# Side-chain swaps in a minibinder for a rosid electron carrier

The target is an electron carrier from rosids, possibly a single domain of it.

Target sequence: MNSLSAICETIIPPLSLPLPLDGLNNKEKSAALHAFYKASGADPPLPDEVAELMVKRVEPKAISFIKTVLTLLSFRLGTLFLCGWLCCDLKWPFVHKFSEIPVEKREKILMKWSGKRHPLPLRAVFAFIKTYCLFIFFSMVRRNSLLLYVRLY

Starting minibinder: MDPFDEFMEKILEELLEPVEDEEEKEFIRKHWRKYFEVQKKKGLKAAREVAVEFYYAQHELMRKIAERRRRQ

This is the structural model for those sequences.
């Protein structure tokens, strides 16, 4: 899993399915709803579409900086530099790249990046990725709804 | 408003520009703001649950928009 996919998974984590109840089966157990519960930001094609849209729409200097941050997160030392001790544990090799960190710790890192005390450039990287990730995720629901309706009519 | 929140709103408005239907734009804004609000207060997993609430409303809205286009 690459760094962008790992960030997208953290922003849009999969949900546990609700337990089925008698009398609710058909409306709440539809295949589409269950797929939506299990969906994550790491599910193809979402990370690729996020990357493509950012390259197309984001200003070139900003996209170059985003790519640099993502590249640093693909290395253990780059992750340590950007994320601090949250990328560390007692398991060999003790310092982990961003995609190898548990989702709960990734969330803590990203929430710190969104805080007012953090450097504005990393806050901006998170803002771009978060906004684009959510836009693409909900655009997939939108496209599937329109395609289904057009097919029926 | 926090300058960071203003920056995210500007990014969203740029992404919304190609969307023609004003009711659809407002639905996306409402959902986005709710997602961000819940994320700030309760974390990303709680915000992900907000998306389930809007899933059904989005399907109904898309149905309405498709019907409007068919009538034109």
């Amino acid at each position: 899993m690459n760094s962008l996919s790992a960030i997208c998974e953290t922003i849009i984590p999969p949900l546990s399915l609700p337990l089925p109840l008698d009398g609710l089966n058909n409306k709440e157990k539809s295949a589409a709803l269950h797929a939506f519960y299990k969906a994550s930001g790491a599910d193809p094609p979402l990370p690729d579409e996020v990357a493509e849209l950012m390259v197309k729409r984001v200003e070139p200097k900003a996209i170059s900086f985003i790519k640099t941050v993502l590249t640093l997160l693909s290395f253990r030392l780059g992750t340590l530099f950007l994320c601090g001790w949250l990328c560390c544990d007692l398991k060999w090799p003790f310092v982990h790249k961003f995609s190898e960190i548990p989702v709960e710790k990734r969330e803590k890192i990203l929430m710190k990046w969104s805080g007012k005390r953090h450097p504005l450039p990393l806050r901006a990287v998170f803002a771009f990725i978060k906004t684009y990730c959510l836009f693409i995720f909900f655009s997939m629901v939108r496209r599937n709804s329109l395609l289904l309706y057009v097919r029926l009519y | 408003m926090d300058p960071f929140d203003e920056f995210m709103e500007k990014i969203l408005e740029e992404l919304l520009e190609p969307v023609e239907d004003e009711e659809e734009k407002e639905f996306i804004r409402k959902h986005w703001r709710k997602y961000f609000e819940v994320q700030k207060k309760k974390g990303l997993k709680a915000a992900r649950e907000v998306a389930v609430e809007f899933y059904y409303a989005q399907h109904e809205l898309m149905r309405k928009i498709a019907e409007r286009r068919r009538r034109q």

All structures and binding outcomes here are predictions from computed models, not measurements.

## 1. Leu44→Asn + Ala51→Ile

Binder Leu44 rests against target Thr10, Ile11 and Glu107, and binder Ala51 against target Phe36 and Phe138. What happens when the first turns polar and the second grows?

Computed binding is essentially unchanged, so the starting design remains the running best. Asn44 hydrogen-bonds to the backbone of target Thr10 and keeps a backbone bond to Glu107, while Ile51 adds target Phe137 to its neighbors. Both swaps may be harmless, or their effects may cancel.

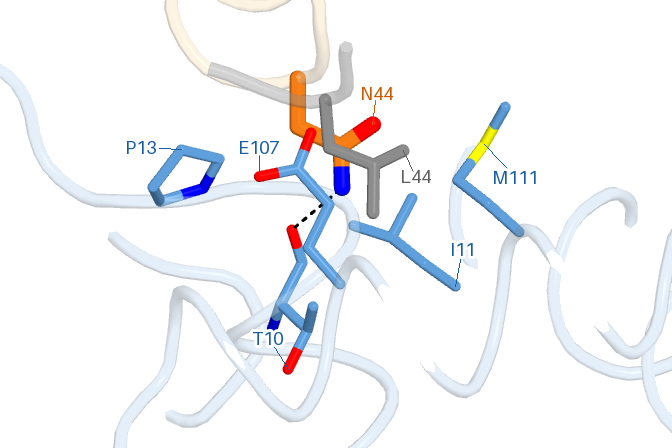
Leu44→Asn near target Thr10, Ile11 and Glu107, with the old side chain in gray, the new one in orange and target residues in blue. These views use one predicted model apiece and draw its polar contacts as dashes; a bond that most other predictions lack is treated as absent in the text.

## 2. Phe54→Tyr + His59→Pro

In the binder's third helix, Phe54 has no lasting contact with the target, and His59 leans on target Ser145. How does an added hydroxyl fare alongside a proline?

Computed binding goes up, and this variant becomes the running best. Tyr54 lies against target Phe138 and Val141, whereas Pro59 only grazes Ser145. The new aromatic packing may help, and proline, which tends to bend helices, could alter the fit. This pair alone cannot apportion the credit.

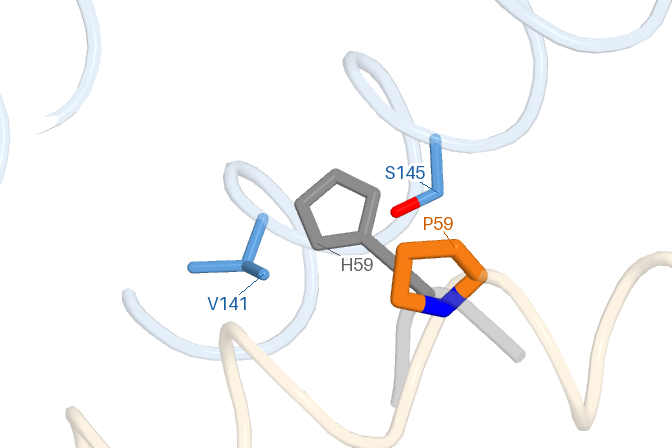
His59→Pro beside target Val141 and Ser145.

## 3. Arg48→Gln

Binder Arg48 lies along target Ile12, Pro13 and Leu15 and hydrogen-bonds to the target backbone at Pro13, Phe36 and Ala39. Can glutamine stand in?

The swap is predicted to destabilize the complex severely and is dropped. No reliable bound arrangement emerges, so the new contacts are unknown. Shorter and uncharged, glutamine probably cannot bridge the backbone carbonyls that arginine reaches.

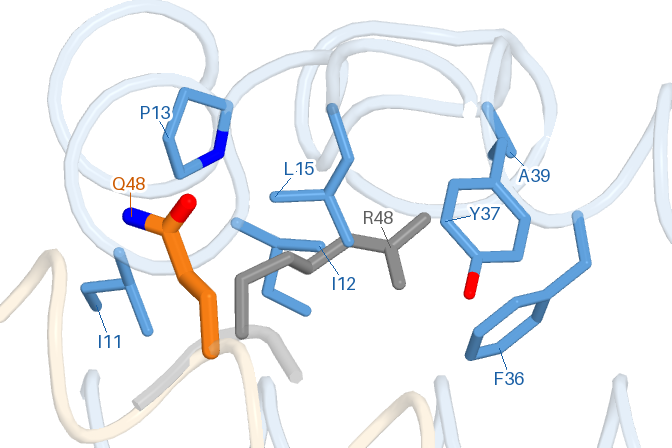
Arg48→Gln among target Ile12, Pro13, Leu15, Phe36 and Ala39.

## 4. Ala66→Met

Near the end of the third helix, binder Ala66 touches target Tyr149. What does a longer nonpolar side chain do here?

Computed binding goes up sharply, and Met66 joins the running best. It reaches target Leu146 as well as Tyr149, and binder Met62 regains contact with target Ser145 and Leu146. Flexible methionine likely covers a hydrophobic patch that alanine leaves exposed.

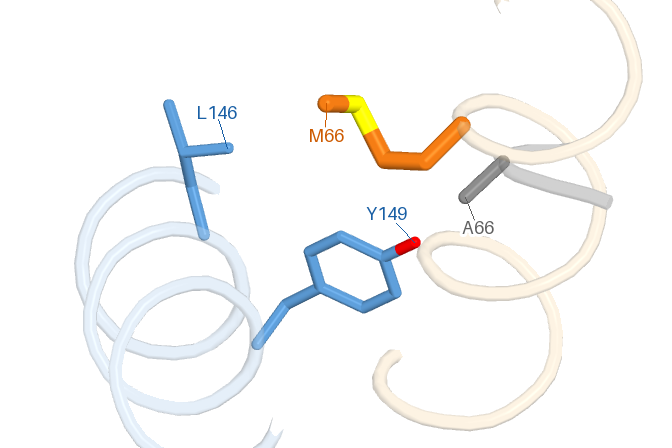
Ala66→Met next to target Leu146 and Tyr149.

## 5. Leu12→Tyr

Binder Leu12, in the first helix, only brushes target Thr131 and Phe135. How does a larger, aromatic residue compare?

Computed binding goes down, so leucine stays. Tyr12 does settle against both target residues, but binder Phe7 loses target Ala124 and Ala127 as contacts along the helix rearrange. The ring may gain its place by nudging the rest of the helix.

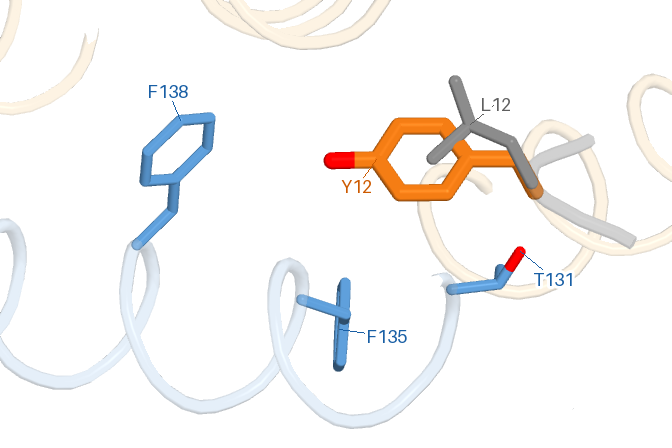
Leu12→Tyr with target Thr131, Phe135 and Phe138.

## 6. Ile28→Val + Tyr55→His

Binder Ile28 skims target Phe135 and Phe138, while binder Tyr55 sits against target Leu33 and Phe36. What follows from shrinking both?

Computed binding holds about level, and neither swap is kept. Val28 still skims target Phe138. His55 keeps target Phe36 and trades Leu33 for Val141, so a smaller ring may offer roughly equivalent packing.

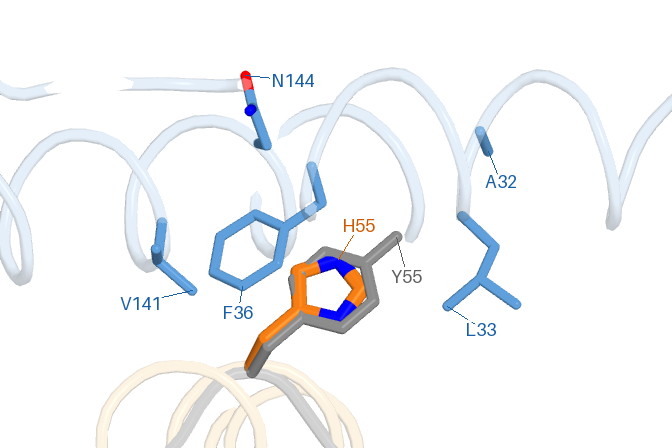
Tyr55→His near target Leu33, Phe36 and Val141.

## 7. Pro18→Glu + Met62→Phe

Binder Pro18, in a loop, is in faint contact with target Arg57. Binder Met62 nestles among target Arg142, Ser145, Leu146 and Tyr149. What comes of adding a charge at one site and a ring at the other?

Down goes computed binding, by a wide margin, and the pair is discarded. Glu18 forms a salt bridge with target Arg57, but Phe62 leaves methionine's site for target Lys29. The salt bridge from binder Glu24 to target Arg142 also breaks. A rigid ring may fit that site poorly, though losing the loop proline could contribute too.

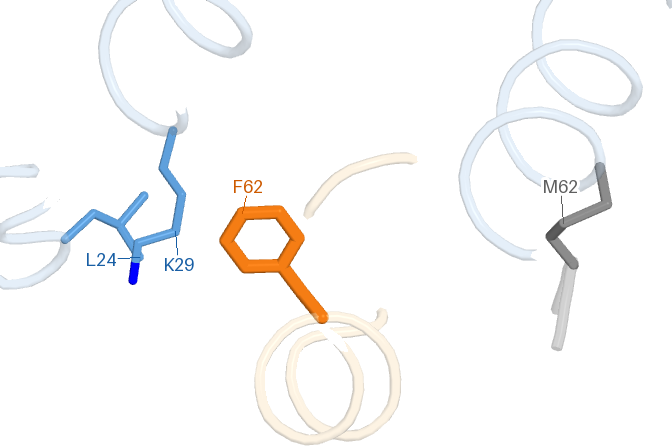
Met62→Phe with target Leu24 and Lys29, the old binder overlaid on the new pose.

## 8. Pro59→Asn

Binder Pro59 hardly meets target Ser145. What if a residue able to hydrogen-bond takes its place?

This variant is predicted to destabilize the complex greatly, so proline remains. Asn59 does bond to target Ser145, yet binder Arg48 and Ala51 both lose target Phe137. Proline's value may lie in how it shapes the helix, which a new hydrogen bond would not replace.

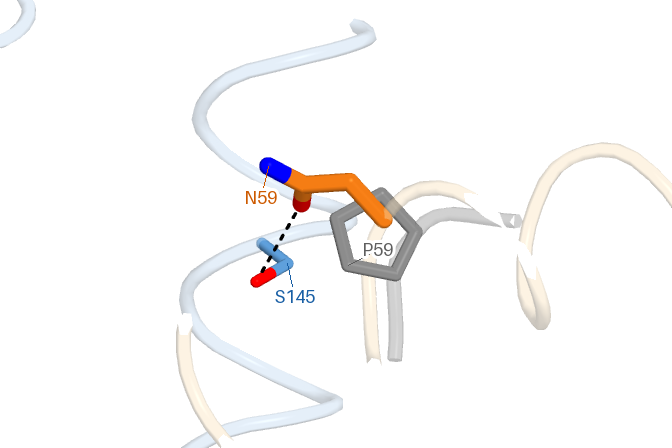
Pro59→Asn beside target Ser145.

## 9. Ala51→Trp

In the running best, binder Ala51 touches target Phe137. How does the largest side chain fare in its place?

Computed binding goes down steeply, and alanine is retained. Trp51 contacts target Leu134 and Phe137, but the binder's second helix suffers: His31 loses target Phe138, Tyr35 its bond to the backbone of target Ile11, and Phe36 its contact with target Leu134. Isoleucine appeared tolerable here in variant 1, so tryptophan probably exceeds the available room.

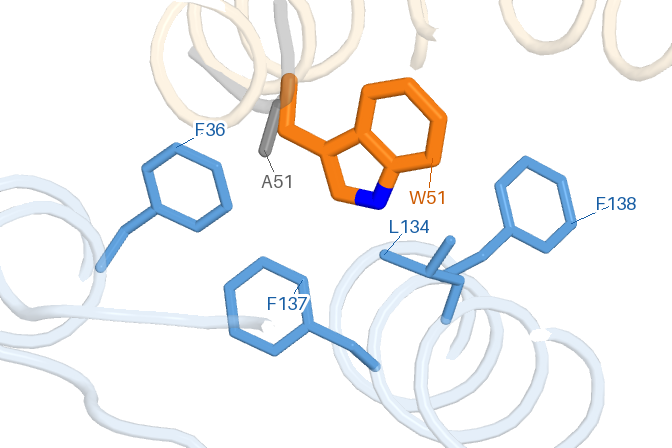
Ala51→Trp among target Phe36, Leu134, Phe137 and Phe138.

## 10. Pro18→Ala

Binder Pro18 makes only glancing contact with target Arg57. Does a change to alanine matter?

It does: computed binding goes down, and the swap is set aside. Ala18 touches target Arg57 just as lightly, so local contacts do not explain the result. Proline may hold the loop in a useful shape, which would also fit the outcome of variant 7.

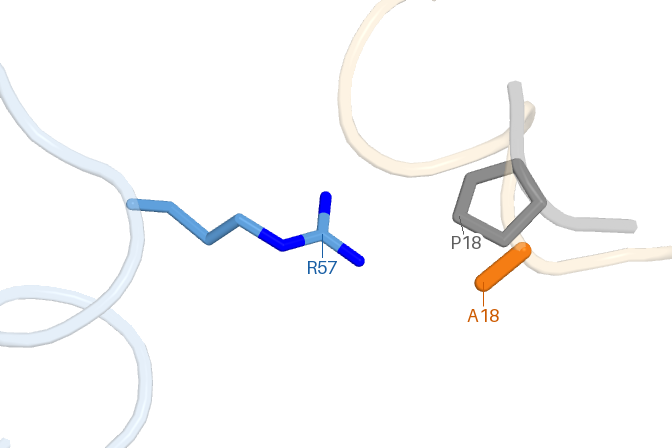
Pro18→Ala near target Arg57.

## 11. His31→Asp + Arg48→Lys

Binder His31 lies against target Phe138. Binder Arg48 bonds to the target backbone at Pro13, Phe36 and Ala39 and now also touches target Phe137. What happens with an acid at the first position and a different base at the second?

The pair is predicted to destabilize the complex and is not adopted. Lys48 keeps those backbone bonds and adds one to target Tyr37, while Asp31 scarcely reaches target Phe138. Lysine seems to mimic arginine better than glutamine does. The cost could come from aspartate beside a nonpolar ring, but neither swap is tested alone.

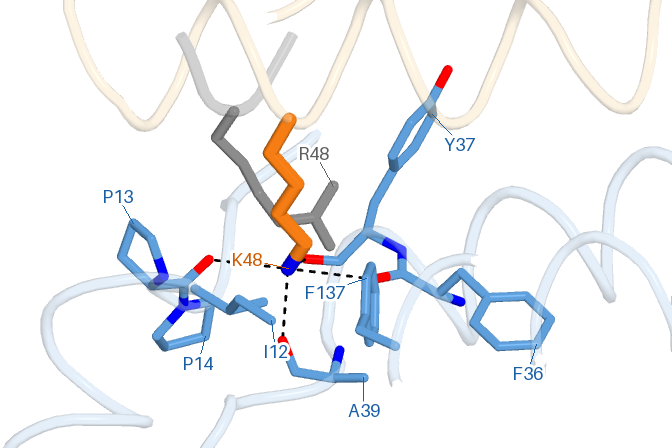
Arg48→Lys with target Pro13, Phe36, Tyr37, Ala39 and Phe137.

## 12. Tyr54→Phe

Binder Tyr54 rests on target Phe138 and Val141. What is the effect of removing just its hydroxyl?

Computed binding goes down a long way, so Tyr54 stays. Phe54 touches the same target residues, leaving the loss unexplained by contacts. Still, this single reversal shows that the predictions favor tyrosine here and suggests that it contributed to variant 2.

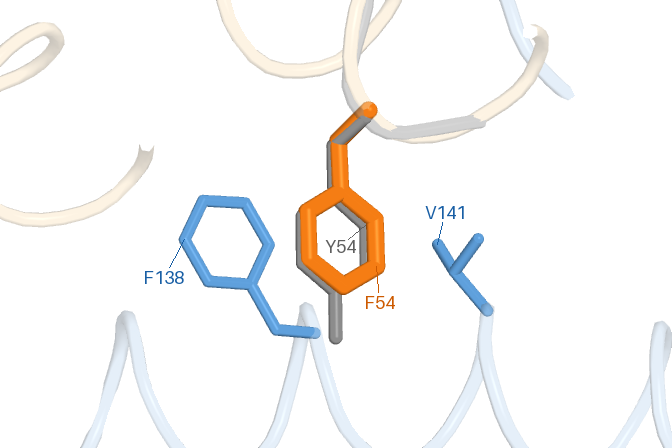
Tyr54→Phe against target Phe138 and Val141.

## 13. Gln39→Asp

Binder Gln39 hydrogen-bonds to target Lys130. What does a negative charge do near that lysine?

Computed binding barely moves, and the running best keeps glutamine. Asp39 forms no persistent target contact, perhaps because it is too short. Either the original bond is worth little in this setting, or new contacts, such as binder Leu12 with target Phe135, compensate.

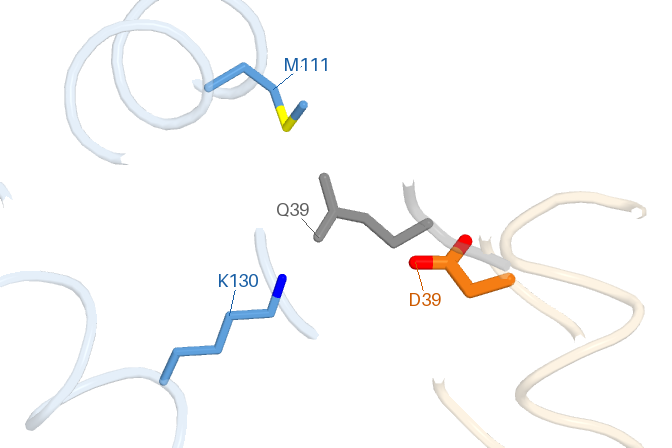
Gln39→Asp near target Met111 and Lys130.

## 14. Phe36→Asn

The binder's Phe36, in the second helix, presses against target Lys130 and Leu134. How does a small polar residue compare with the ring?

The swap is predicted to stabilize the complex, giving a new running best. Asn36 hydrogen-bonds to target Lys130. Farther away, binder Asp2 gains a salt bridge to target Lys116, and binder Phe4 meets target Leu120 and Ala124. An amide likely suits the lysine's charged tip, and reduced bulk may let the first helix resettle.

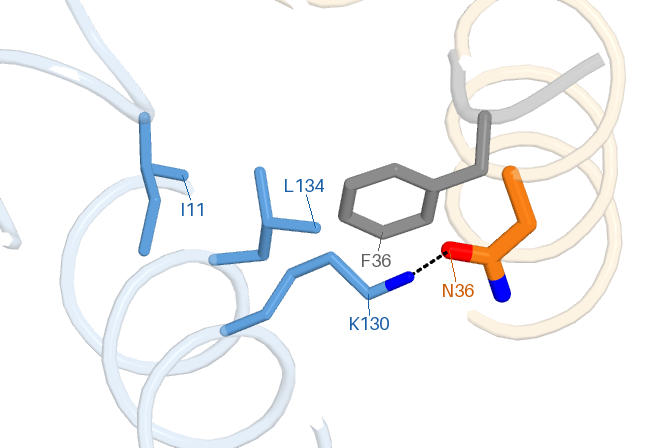
Binder Phe36→Asn with target Ile11, Lys130 and Leu134.

## 15. Gln58→Asn

Binder Gln58 lies across target Val141 and Arg142. What happens when the same amide sits on a shorter stem?

Computed binding goes down, and Gln58 is kept. Asn58 has no stable target contact, binder Tyr54 loses target Phe138, and binder Glu24 loses its salt bridge to target Arg142. Glutamine's extra reach probably helps seat this stretch of helix.

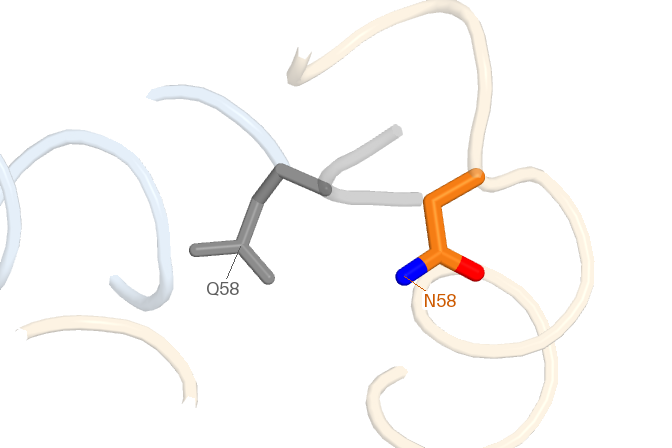
Gln58→Asn, with the old binder overlaid on the new pose and no target residue near enough to draw.

## 16. Glu14→Trp

Binder Glu14 hydrogen-bonds through its backbone to target Arg57. Does a bulky aromatic side chain make a difference?

Very little: computed binding stays about the same, and the swap is not carried forward. Trp14 preserves that bond, adds one to the backbone of target Arg57 and packs against it. The extra contacts may merely offset the loss of a negative charge near the arginine.

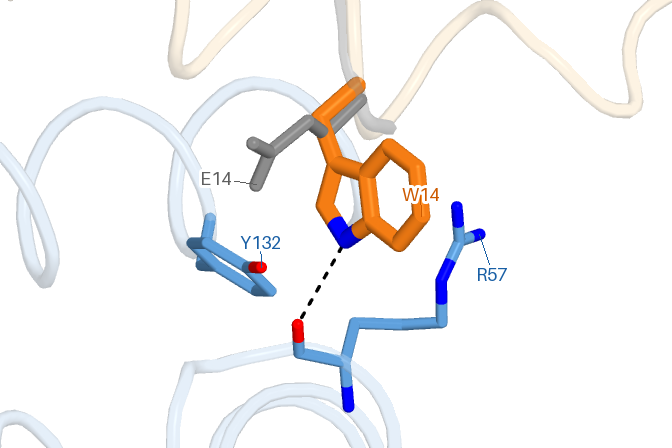
Glu14→Trp beside target Arg57 and Tyr132.

## 17. Gln39→Ala + Tyr56→Ile

Binder Gln39 touches target Met111 and bonds to target Lys130, while binder Tyr56 rests on target Leu33. What results when both become aliphatic?

Together they are predicted to destabilize the complex, and both are dropped. Ala39 barely reaches target Lys130, and Ile56 still meets target Leu33. Binder Asp2 and Phe4 lose the contacts gained in variant 14. Since losing the Gln39 bond cost little in variant 13, suspicion leans toward position 56, without proof.

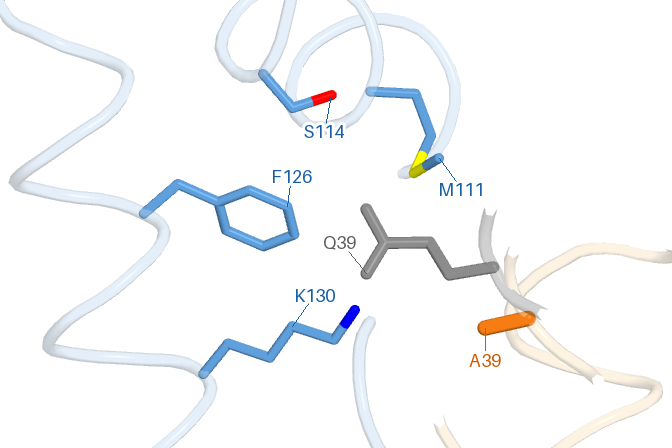
Gln39→Ala among target Met111, Ser114, Phe126 and Lys130.

## 18. Tyr56→Phe

Binder Tyr56 has target Leu33 as its partner. How does the ring do without its hydroxyl?

Computed binding goes down heavily, so tyrosine stays. Phe56 still contacts target Leu33, but binder Asp2 again loses target Lys116, and binder Phe4 loses target Leu120 and Ala124. Both variants lacking this hydroxyl show those distant losses, so it may support the overall pose, though the local contacts do not reveal how.

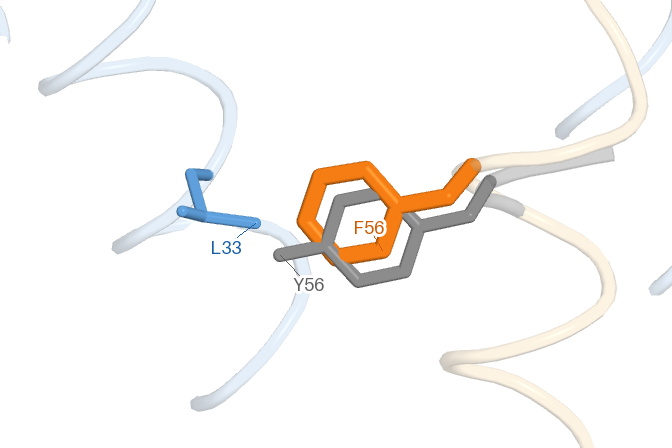
Tyr56→Phe next to target Leu33.

## The overall best design

Variant 14 is the overall best, carrying Phe36→Asn + Phe54→Tyr + His59→Pro + Ala66→Met. Its computed binding is far above that of the starting design, and its interface is modeled with confidence.

Final sequence: MDPFDEFMEKILEELLEPVEDEEEKEFIRKHWRKYNEVQKKKGLKAAREVAVEYYYAQPELMRKIMERRRRQ

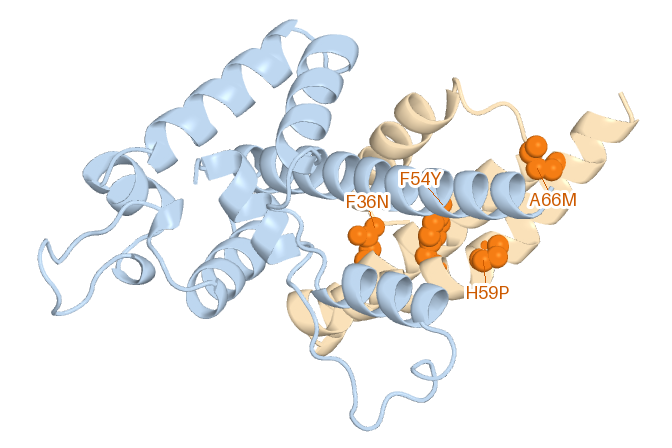
The whole final complex, with the target in pale blue, the binder in pale orange and side chains that differ from the start as orange spheres.

## What this target wants from a binder

The predictions favor broad nonpolar coverage with a few well-placed polar groups. In the model, binder Phe4, Phe7, Ile11 and Leu15 cover the target helix from Leu120 to Phe135, although these positions go untested. Farther along, flexible methionines at binder positions 62 and 66 suit target Leu146 and Tyr149.

Binder position 48 appears to need a long, positively charged side chain that reaches the target backbone at Pro13, Phe36 and Ala39, with arginine the best-supported choice. The predictions also favor asparagine at binder position 36 facing target Lys130, and glutamine at 58 across target Val141 and Arg142. Tyrosine is strongly preferred to phenylalanine at binder positions 54 and 56, and prolines at 18 and 59 seem to earn their place through shape. Binder positions 14, 28, 44 and 55 look more forgiving, though all but 14 are tested only in pairs.

The predictions argue against large rings at binder positions 12 and 51, and possibly 62, and against shortening to glutamine at 48 or asparagine at 58. A new hydrogen bond, salt bridge or packing contact is no guarantee of better computed binding, since several variants gain one while losing their hold elsewhere.